Client: The target is a chemoreceptor zinc-binding domain-containing protein from Gammaproteobacteria.

Target sequence: MSSIANTIYQAIVNHTHWKKHLHDIIKQGGNPDDFAIEQDQFDNWLKTNAKELSQYEHYSKVVELNRKLHYEAQKIIHLALSGKPTEAKALIEYGSDFEHLSQNLVQNIIAWHDIVIGKKQQQG

Starting minibinder: MNRNVRLALYYIRRIKSLRVRRHYQAVLRMPVEEAELGSPELKRIALEAAGALAEWVRDVYGNQ

Folding the sequences together gives this model.
């Protein structure tokens, strides 16, 4: 279904912009409400469509990784907006838990997208 | 080649970890494939994302 495929593709695109927005908040500040809204969009889609999406083998892992990543992002945002941007920046550097979770999440989303568009066969 | 894609390739090539470099190559590859199969709107969105990706990789991996 092209709607699910488009939403999954948009999730990768939006994740990239979301990480850039997080980095911008660390460097120059920003509105945490706007950032929270971005975090909620994909999460809400996963929850609202759980019945249909749970047929895919990657769904539960994506939900888990997305939750863990949002928790890490909340810690980072708190540090950045509480006058500790250097500590916040250290939490997004290469090798960080944040970057590891982000890469793992995106790898699962890419694999999920490949199944939806027919490039790979799902076990099931 | 689009400027954003060229910049993203430049910074991704300089990632030391093979695993991480291949990860970001795959992230960038999706915009190219979607541009071939998708609408002009999806192509525009994909190219803007390549720019954001280039900035992230530059800033997070530039001093590894």
């Amino acid at each position: 279904m092209s709607s699910i495929a488009n939403t999954i593709y948009q999730a990768i695109v939006n994740h990239t912009h979301w990480k850039k927005h997080l980095h911008d908040i660390i460097k120059q500040g920003g509105n945490p409400d706007d950032f929270a809204i971005e975090q909620d969009q994909f999460d809400n889609w996963l929850k609202t469509n759980a019945k249909e999406l749970s047929q895919y083998e990657h769904y539960s892992k994506v939900v888990e990784l997305n939750r863990k990543l949002h928790y890490e992002a909340q810690k980072i945002i708190h540090l950045a907006l509480s006058g500790k941007p250097t500590e916040a920046k250290a939490l997004i550097e290469y090798g960080s838990d944040f970057e590891h979770l982000s890469q793992n999440l995106v790898q699962n989303i890419i694999a999920w997208h490949d199944i939806v568009i027919g490039k790979k066969q799902q076990q099931g | 080649m689009n400027r954003n894609v060229r910049l993203a390739l430049y910074y991704i090539r300089r990632i030391k970890s093979l695993r991480v470099r291949r990860h970001y190559q795959a992230v960038l590859r999706m915009p190219v494939e979607e541009a071939e199969l998708g609408s002009p709107e999806l192509k525009r969105i994909a190219l803007e994302a390549a720019g954001a990706l280039a900035e992230w990789v530059r800033d997070v991996y530039g001093n590894q």

Consultant: Nothing here is measured; every structure and every effect on binding is a model's prediction.

Client: Binder Y24 hydrogen-bonds to target K19 and E99. Compared with the starting design, our incumbent, does Y24->F improve binding?

Consultant: No, predicted binding declines sharply. Phenylalanine keeps the ring but lacks the hydroxyl, and only grazes target K19, E99 and Q103. The hydroxyl's bonds to the charged side chains probably give this position its value.

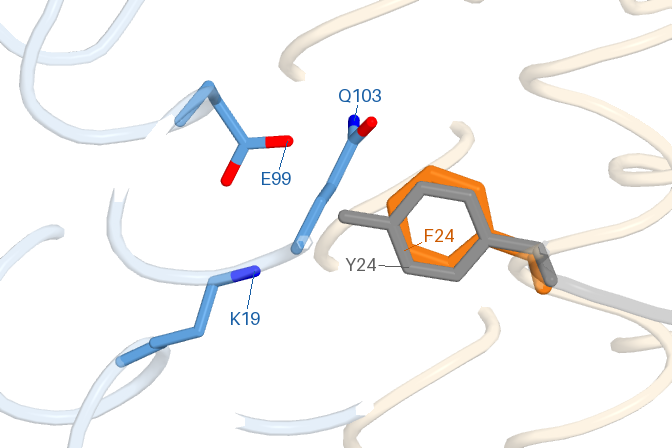
Y24->F is shown with the old side chain in gray, the new one in orange, and target K19, E99 and Q103 in blue. Throughout, dashed lines are the polar contacts of just the one model drawn; the discussion ignores those that don't recur across predictions.

Client: Binder I45, in helix 3, rests against target V13. Is I45->R bad news for binding?

Consultant: No, good news: predicted binding rises, and this mutant becomes the incumbent. Arginine hydrogen-bonds to target N14 and lies against H17, with which it also shares a backbone hydrogen bond. These polar neighbours seem to suit a polar partner.

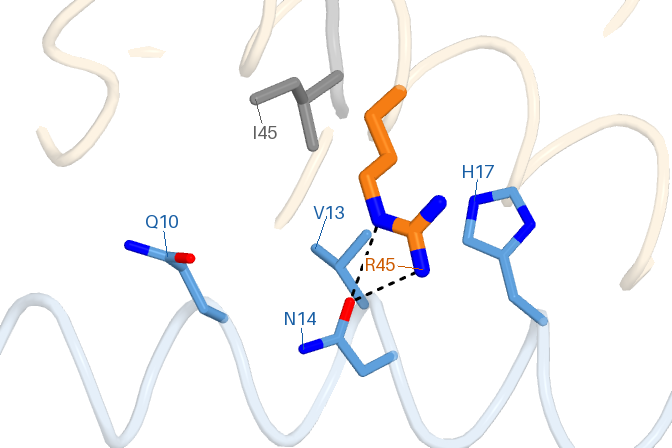
I45->R is shown with target Q10, V13, N14 and H17.

Client: Binder R19 hydrogen-bonds to target Q103, while binder E33 has no lasting contact. Binder W56 nestles among target K19, H23, I92, F98 and E99, hydrogen-bonding to E99. Following R19->D, E33->Y and W56->D, how does binding compare?

Consultant: It is predicted to be far worse. Binder D19 finds no steady partner, and Y33 only brushes target K119. D56 forms a salt bridge with target K19 and a hydrogen bond with target H23, but leaves I92 and F98 and sits near negatively charged E99. Lost packing and repulsion are plausible causes, though the mutations are not separated here.

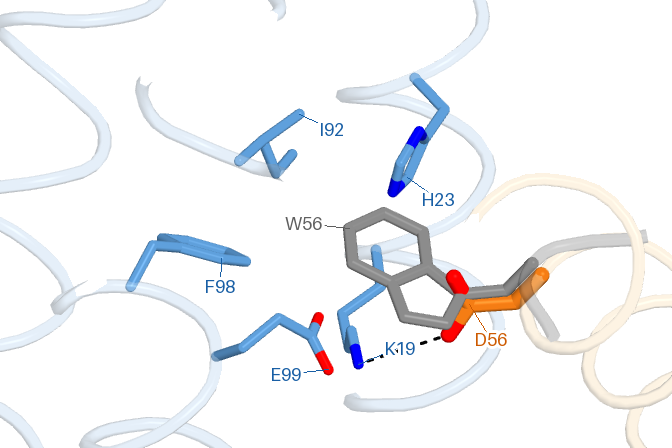
W56->D is shown with target K19, H23, I92, F98 and E99.

Client: Binder Y24 bonds to target K19 and E99, and the binder's terminal Q64 leans on target Y94. Were it to carry Y24->W and Q64->Y, how would it fare?

Consultant: Likely worse than the incumbent. Y64 still meets target Y94, but W24 merely skims target K19, E99 and Q103. Losing the tyrosine's hydrogen bonds would fit the phenylalanine result, although Q64->Y may contribute.

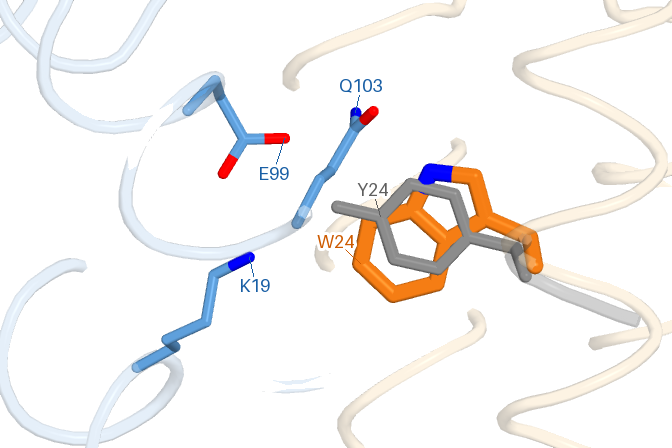
Y24->W is shown with target K19, E99 and Q103.

Client: Binder W56 spans the target patch around I92 and F98. Does W56->D alone improve on the incumbent?

Consultant: No, modelled binding falls steeply, so this mutation is enough for a large loss. Aspartate again pairs with target K19 and H23 while sitting near E99, and binder Y61 stops packing against that glutamate. The new polar bonds apparently cannot repay removing a large ring and bringing like charges together.

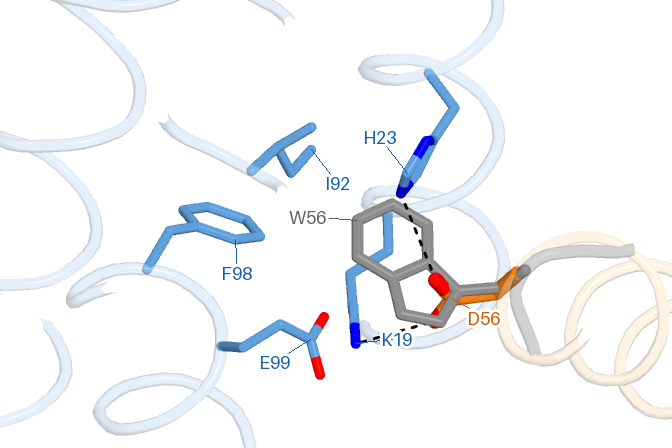
W56->D is shown among target K19, H23, I92, F98 and E99.

Client: Binder W56 offers both an aromatic surface and a hydrogen bond to target E99. Is W56->Y bad news?

Consultant: No, the prediction is neutral, and the incumbent stays. Tyrosine keeps that bond and the packing against target K19, H23 and E99, though it misses I92 and F98. A smaller ring that donates a hydrogen bond seems adequate in this background.

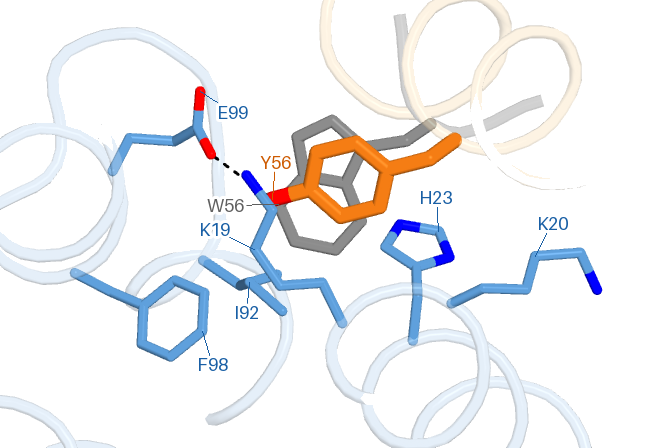
W56->Y is shown with target K19, K20, H23, I92, F98 and E99.

Client: Binder M30 sits against target Y9, I12 and H113, and binder R45 bonds to target N14 and H17. Following M30->F and R45->S, how does the mutant compare?

Consultant: It is expected to bind comparably, so neither is kept. F30 covers the same residues as methionine, and S45 hydrogen-bonds to target H17 while giving up N14. Each may preserve the chemistry that matters, or a gain may offset a loss.

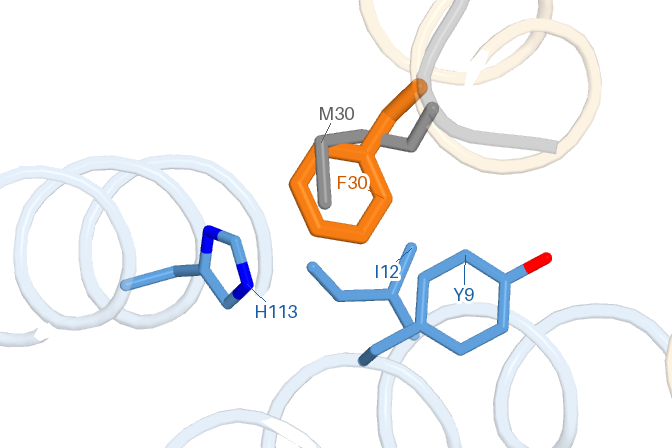
M30->F is shown with target Y9, I12 and H113.

Client: Binder E34 has no stable contact in the incumbent, and A52 touches target K20. With E34->A and A52->N, how would the binder fare?

Consultant: Likely better, making this the new incumbent. A34 settles against target Y9, which binder E33 now also touches and hydrogen-bonds. N52 stays against target K20 and adds a hydrogen bond to H17. Either site could account for the gain.

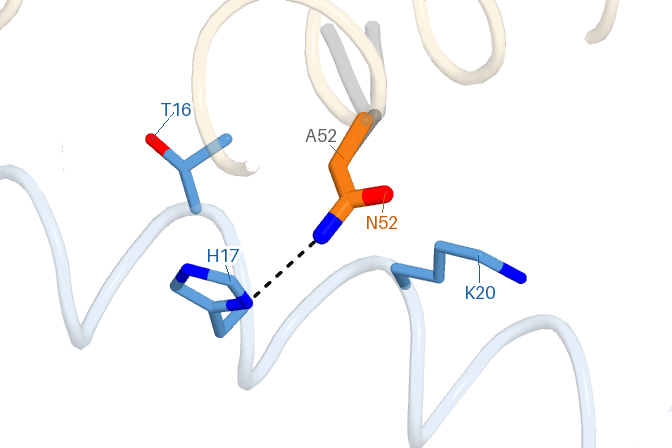
A52->N is shown with target T16, H17 and K20.

Client: Binder N52 now meets target H17 and K20, while W56 still reaches target I92, F98 and E99. Do N52->S and W56->Q improve binding?

Consultant: No, computed binding declines. S52 keeps target K20 but loses the H17 bond. Q56 hydrogen-bonds to the backbone of target T16 and lies along K19 and K20, leaving the hydrophobic patch. The missing ring is a reasonable suspect, but serine may share the blame.

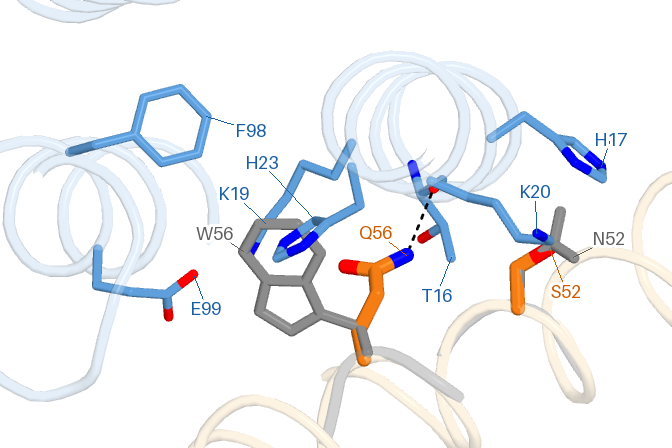
W56->Q and N52->S are shown with target T16, H17, K19, K20, H23, F98 and E99.

Client: Binder V60 rests on target E93 and Y94. Is V60->W bad news for binding?

Consultant: No, it is neutral in the model, and valine stays. Tryptophan additionally reaches target H23, K89 and I92, but binder W56 loses target H23 and binder Y24 loses its bond to target K19. The added bulk may simply trade existing contacts for new ones.

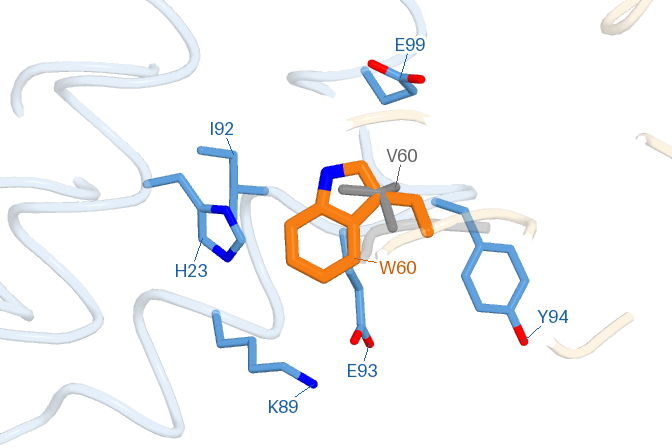
V60->W is shown with target H23, K89, I92, E93, Y94 and E99.

Client: Binder R19 now grazes target H100 and Q103, E33 bonds to target Y9 and K119, and W56 covers its usual patch. Following R19->S, E33->M and W56->Q, how does binding compare?

Consultant: It is predicted to be far worse. S19 has no lasting contact, and M33 touches target Y9 without the hydrogen bond or the K119 salt bridge. Q56 meets target T16 and K19 but abandons I92, F98 and E99. Losses at both sites may add up.

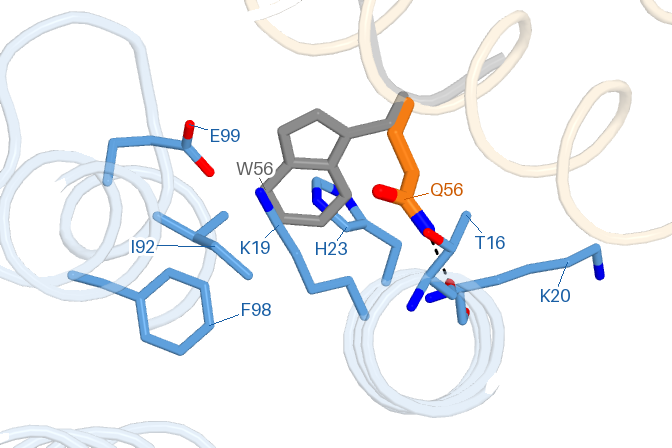
W56->Q is shown with target T16, K19, K20, H23, I92, F98 and E99.

Client: Binder E48 lies against target H17. Were the binder to carry E48->L, how would it fare?

Consultant: Likely on par with the incumbent, which stays. Leucine hardly reaches target H17, while binder R45 gains a hydrogen bond to target Q10. The glutamate's contact appears to matter little.

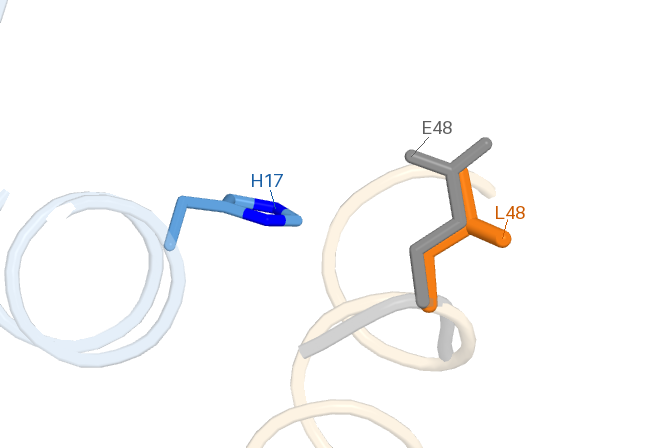
E48->L is shown with target H17.

Client: Binder H23 contacts target Q103, V106 and Q107, hydrogen-bonding to Q107, and binder R45 bonds to target N14 and H17. Do H23->M and R45->M improve on the incumbent?

Consultant: No, predicted binding drops. M23 retains the packing without the hydrogen bond, and M45 exchanges its polar bonds for contact with target Q10 and V13. Methionine is a poor hydrogen-bonding partner, which could hurt at either position.

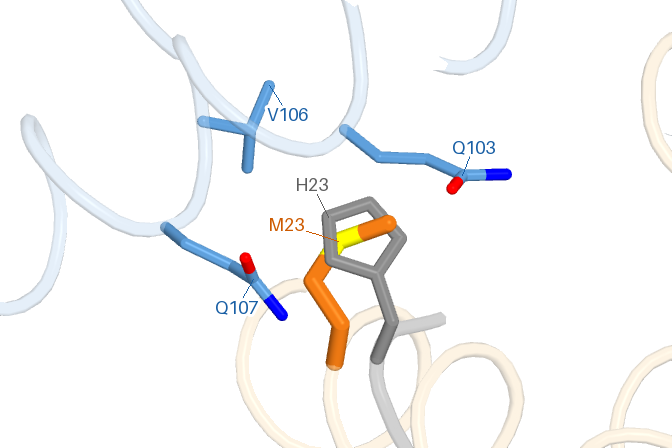
Binder H23->M is shown with target Q103, V106 and Q107.

Client: Binder M30 currently fits against target Y9, I12, I110 and H113. Is M30->S bad news?

Consultant: Yes, modelled binding suffers. S30 makes a backbone hydrogen bond with target Y9 and still touches I12, but no longer reaches I110 or H113. This largely hydrophobic patch probably needs a bigger, nonpolar side chain.

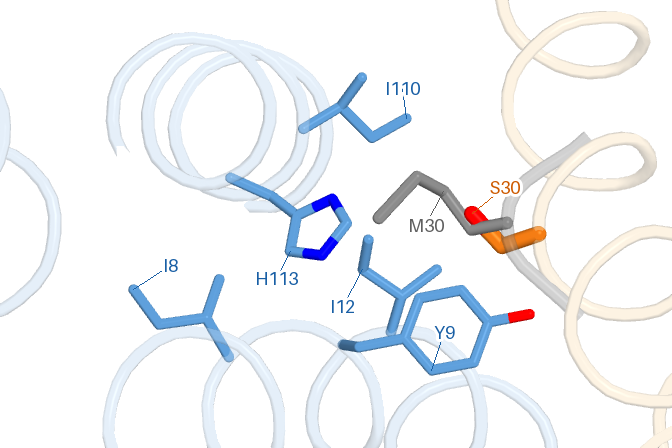
M30->S is shown with target I8, Y9, I12, I110 and H113.

Client: Binder W56 still contacts target K19, H23, I92, F98 and E99. Following W56->Y, now alongside binder A34 and N52, how does the mutant compare?

Consultant: It is expected to bind worse than the incumbent. Tyrosine again keeps target K19, H23 and E99 and misses I92 and F98. The same exchange is neutral in the earlier background, and the contacts do not explain the difference.

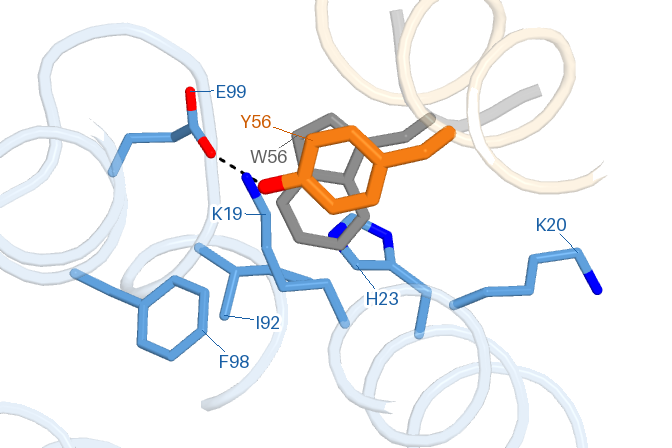
W56->Y is shown among target K19, K20, H23, I92, F98 and E99.

Client: Binder M30 covers the patch around target I12, E33 bonds to target Y9 and K119, and N52 meets target H17 and K20. With M30->W, E33->F and N52->D, how would the binder fare?

Consultant: Likely worse. W30 keeps methionine's partners, and D52 retains the bond to target H17 while touching T16 and K20. However, F33 only brushes target K119, and binder E55 loses its salt bridge to target K20. Those polar losses may be responsible, but no mutation is isolated.

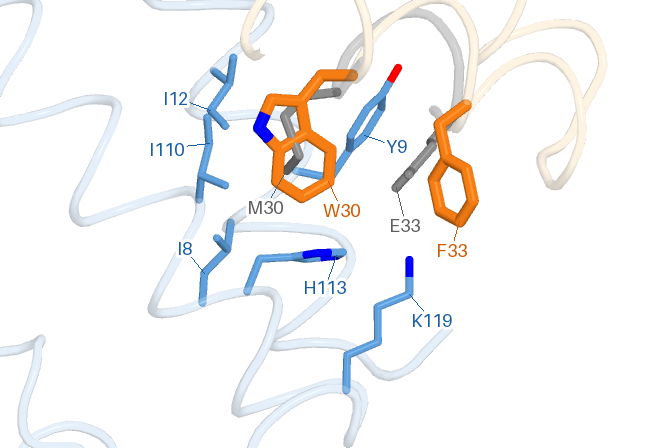
M30->W and E33->F are shown with target I8, Y9, I12, I110, H113 and K119.

Client: Binder P31 skims target I12 and V13, A49 rests on target V13 and T16, and N52 meets target H17 and K20. Do P31->V, A49->G and N52->A improve binding?

Consultant: Yes, predicted binding improves, and this mutant becomes the incumbent. V31 only grazes target I12 and T16, G49 makes backbone hydrogen bonds with target T16 and H17, and A52 sits against target T16 and K20. Binder L37 and L42 also gain contact with target Y9 and V13, respectively. Smaller side chains may let helix 3 approach more closely, and replacing proline may relax helix 2, but their contributions cannot be separated.

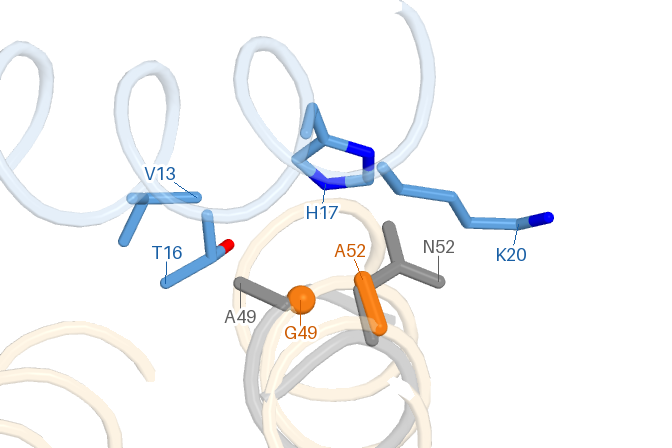
N52->A and A49->G are shown with target V13, T16, H17 and K20.

Client: Which design is best overall?

Consultant: That last mutant, predicted to bind far better than the start, with a confidently modelled interface. It carries P31->V, E34->A, I45->R and A49->G, with position 52 back at alanine.

Final sequence: MNRNVRLALYYIRRIKSLRVRRHYQAVLRMVVEAAELGSPELKRRALEGAGALAEWVRDVYGNQ

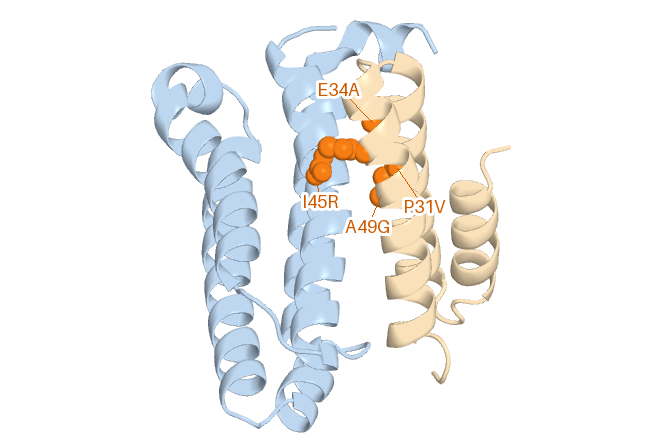
The whole final complex is shown with the target in pale blue, the binder in pale orange, and side chains that differ from the start as orange spheres.

Client: What does this target want from a binder?

Consultant: Judging by single mutations, the predictions favor tyrosine at binder position 24, bonding to target K19 and E99, and tryptophan at 56, reaching target I92 and F98 while bonding to E99. They also favor a sizeable nonpolar residue such as methionine at 30, against target Y9, I12, I110 and H113, and a polar one such as arginine at 45, beside target N14 and H17.

More tentatively, since the evidence comes from combined mutations, they favor small residues at binder positions 34, 49 and 52, and hydrogen-bonding ones at 23 and 33, facing target Q107 and Y9.

They argue against removing the hydroxyl at binder position 24, shrinking 30 to serine, or giving up the ring at 56, especially for an acid beside target E99. Even tyrosine at 56 is tolerated in only one of the two backgrounds, and extra bulk at 60 brings no predicted gain.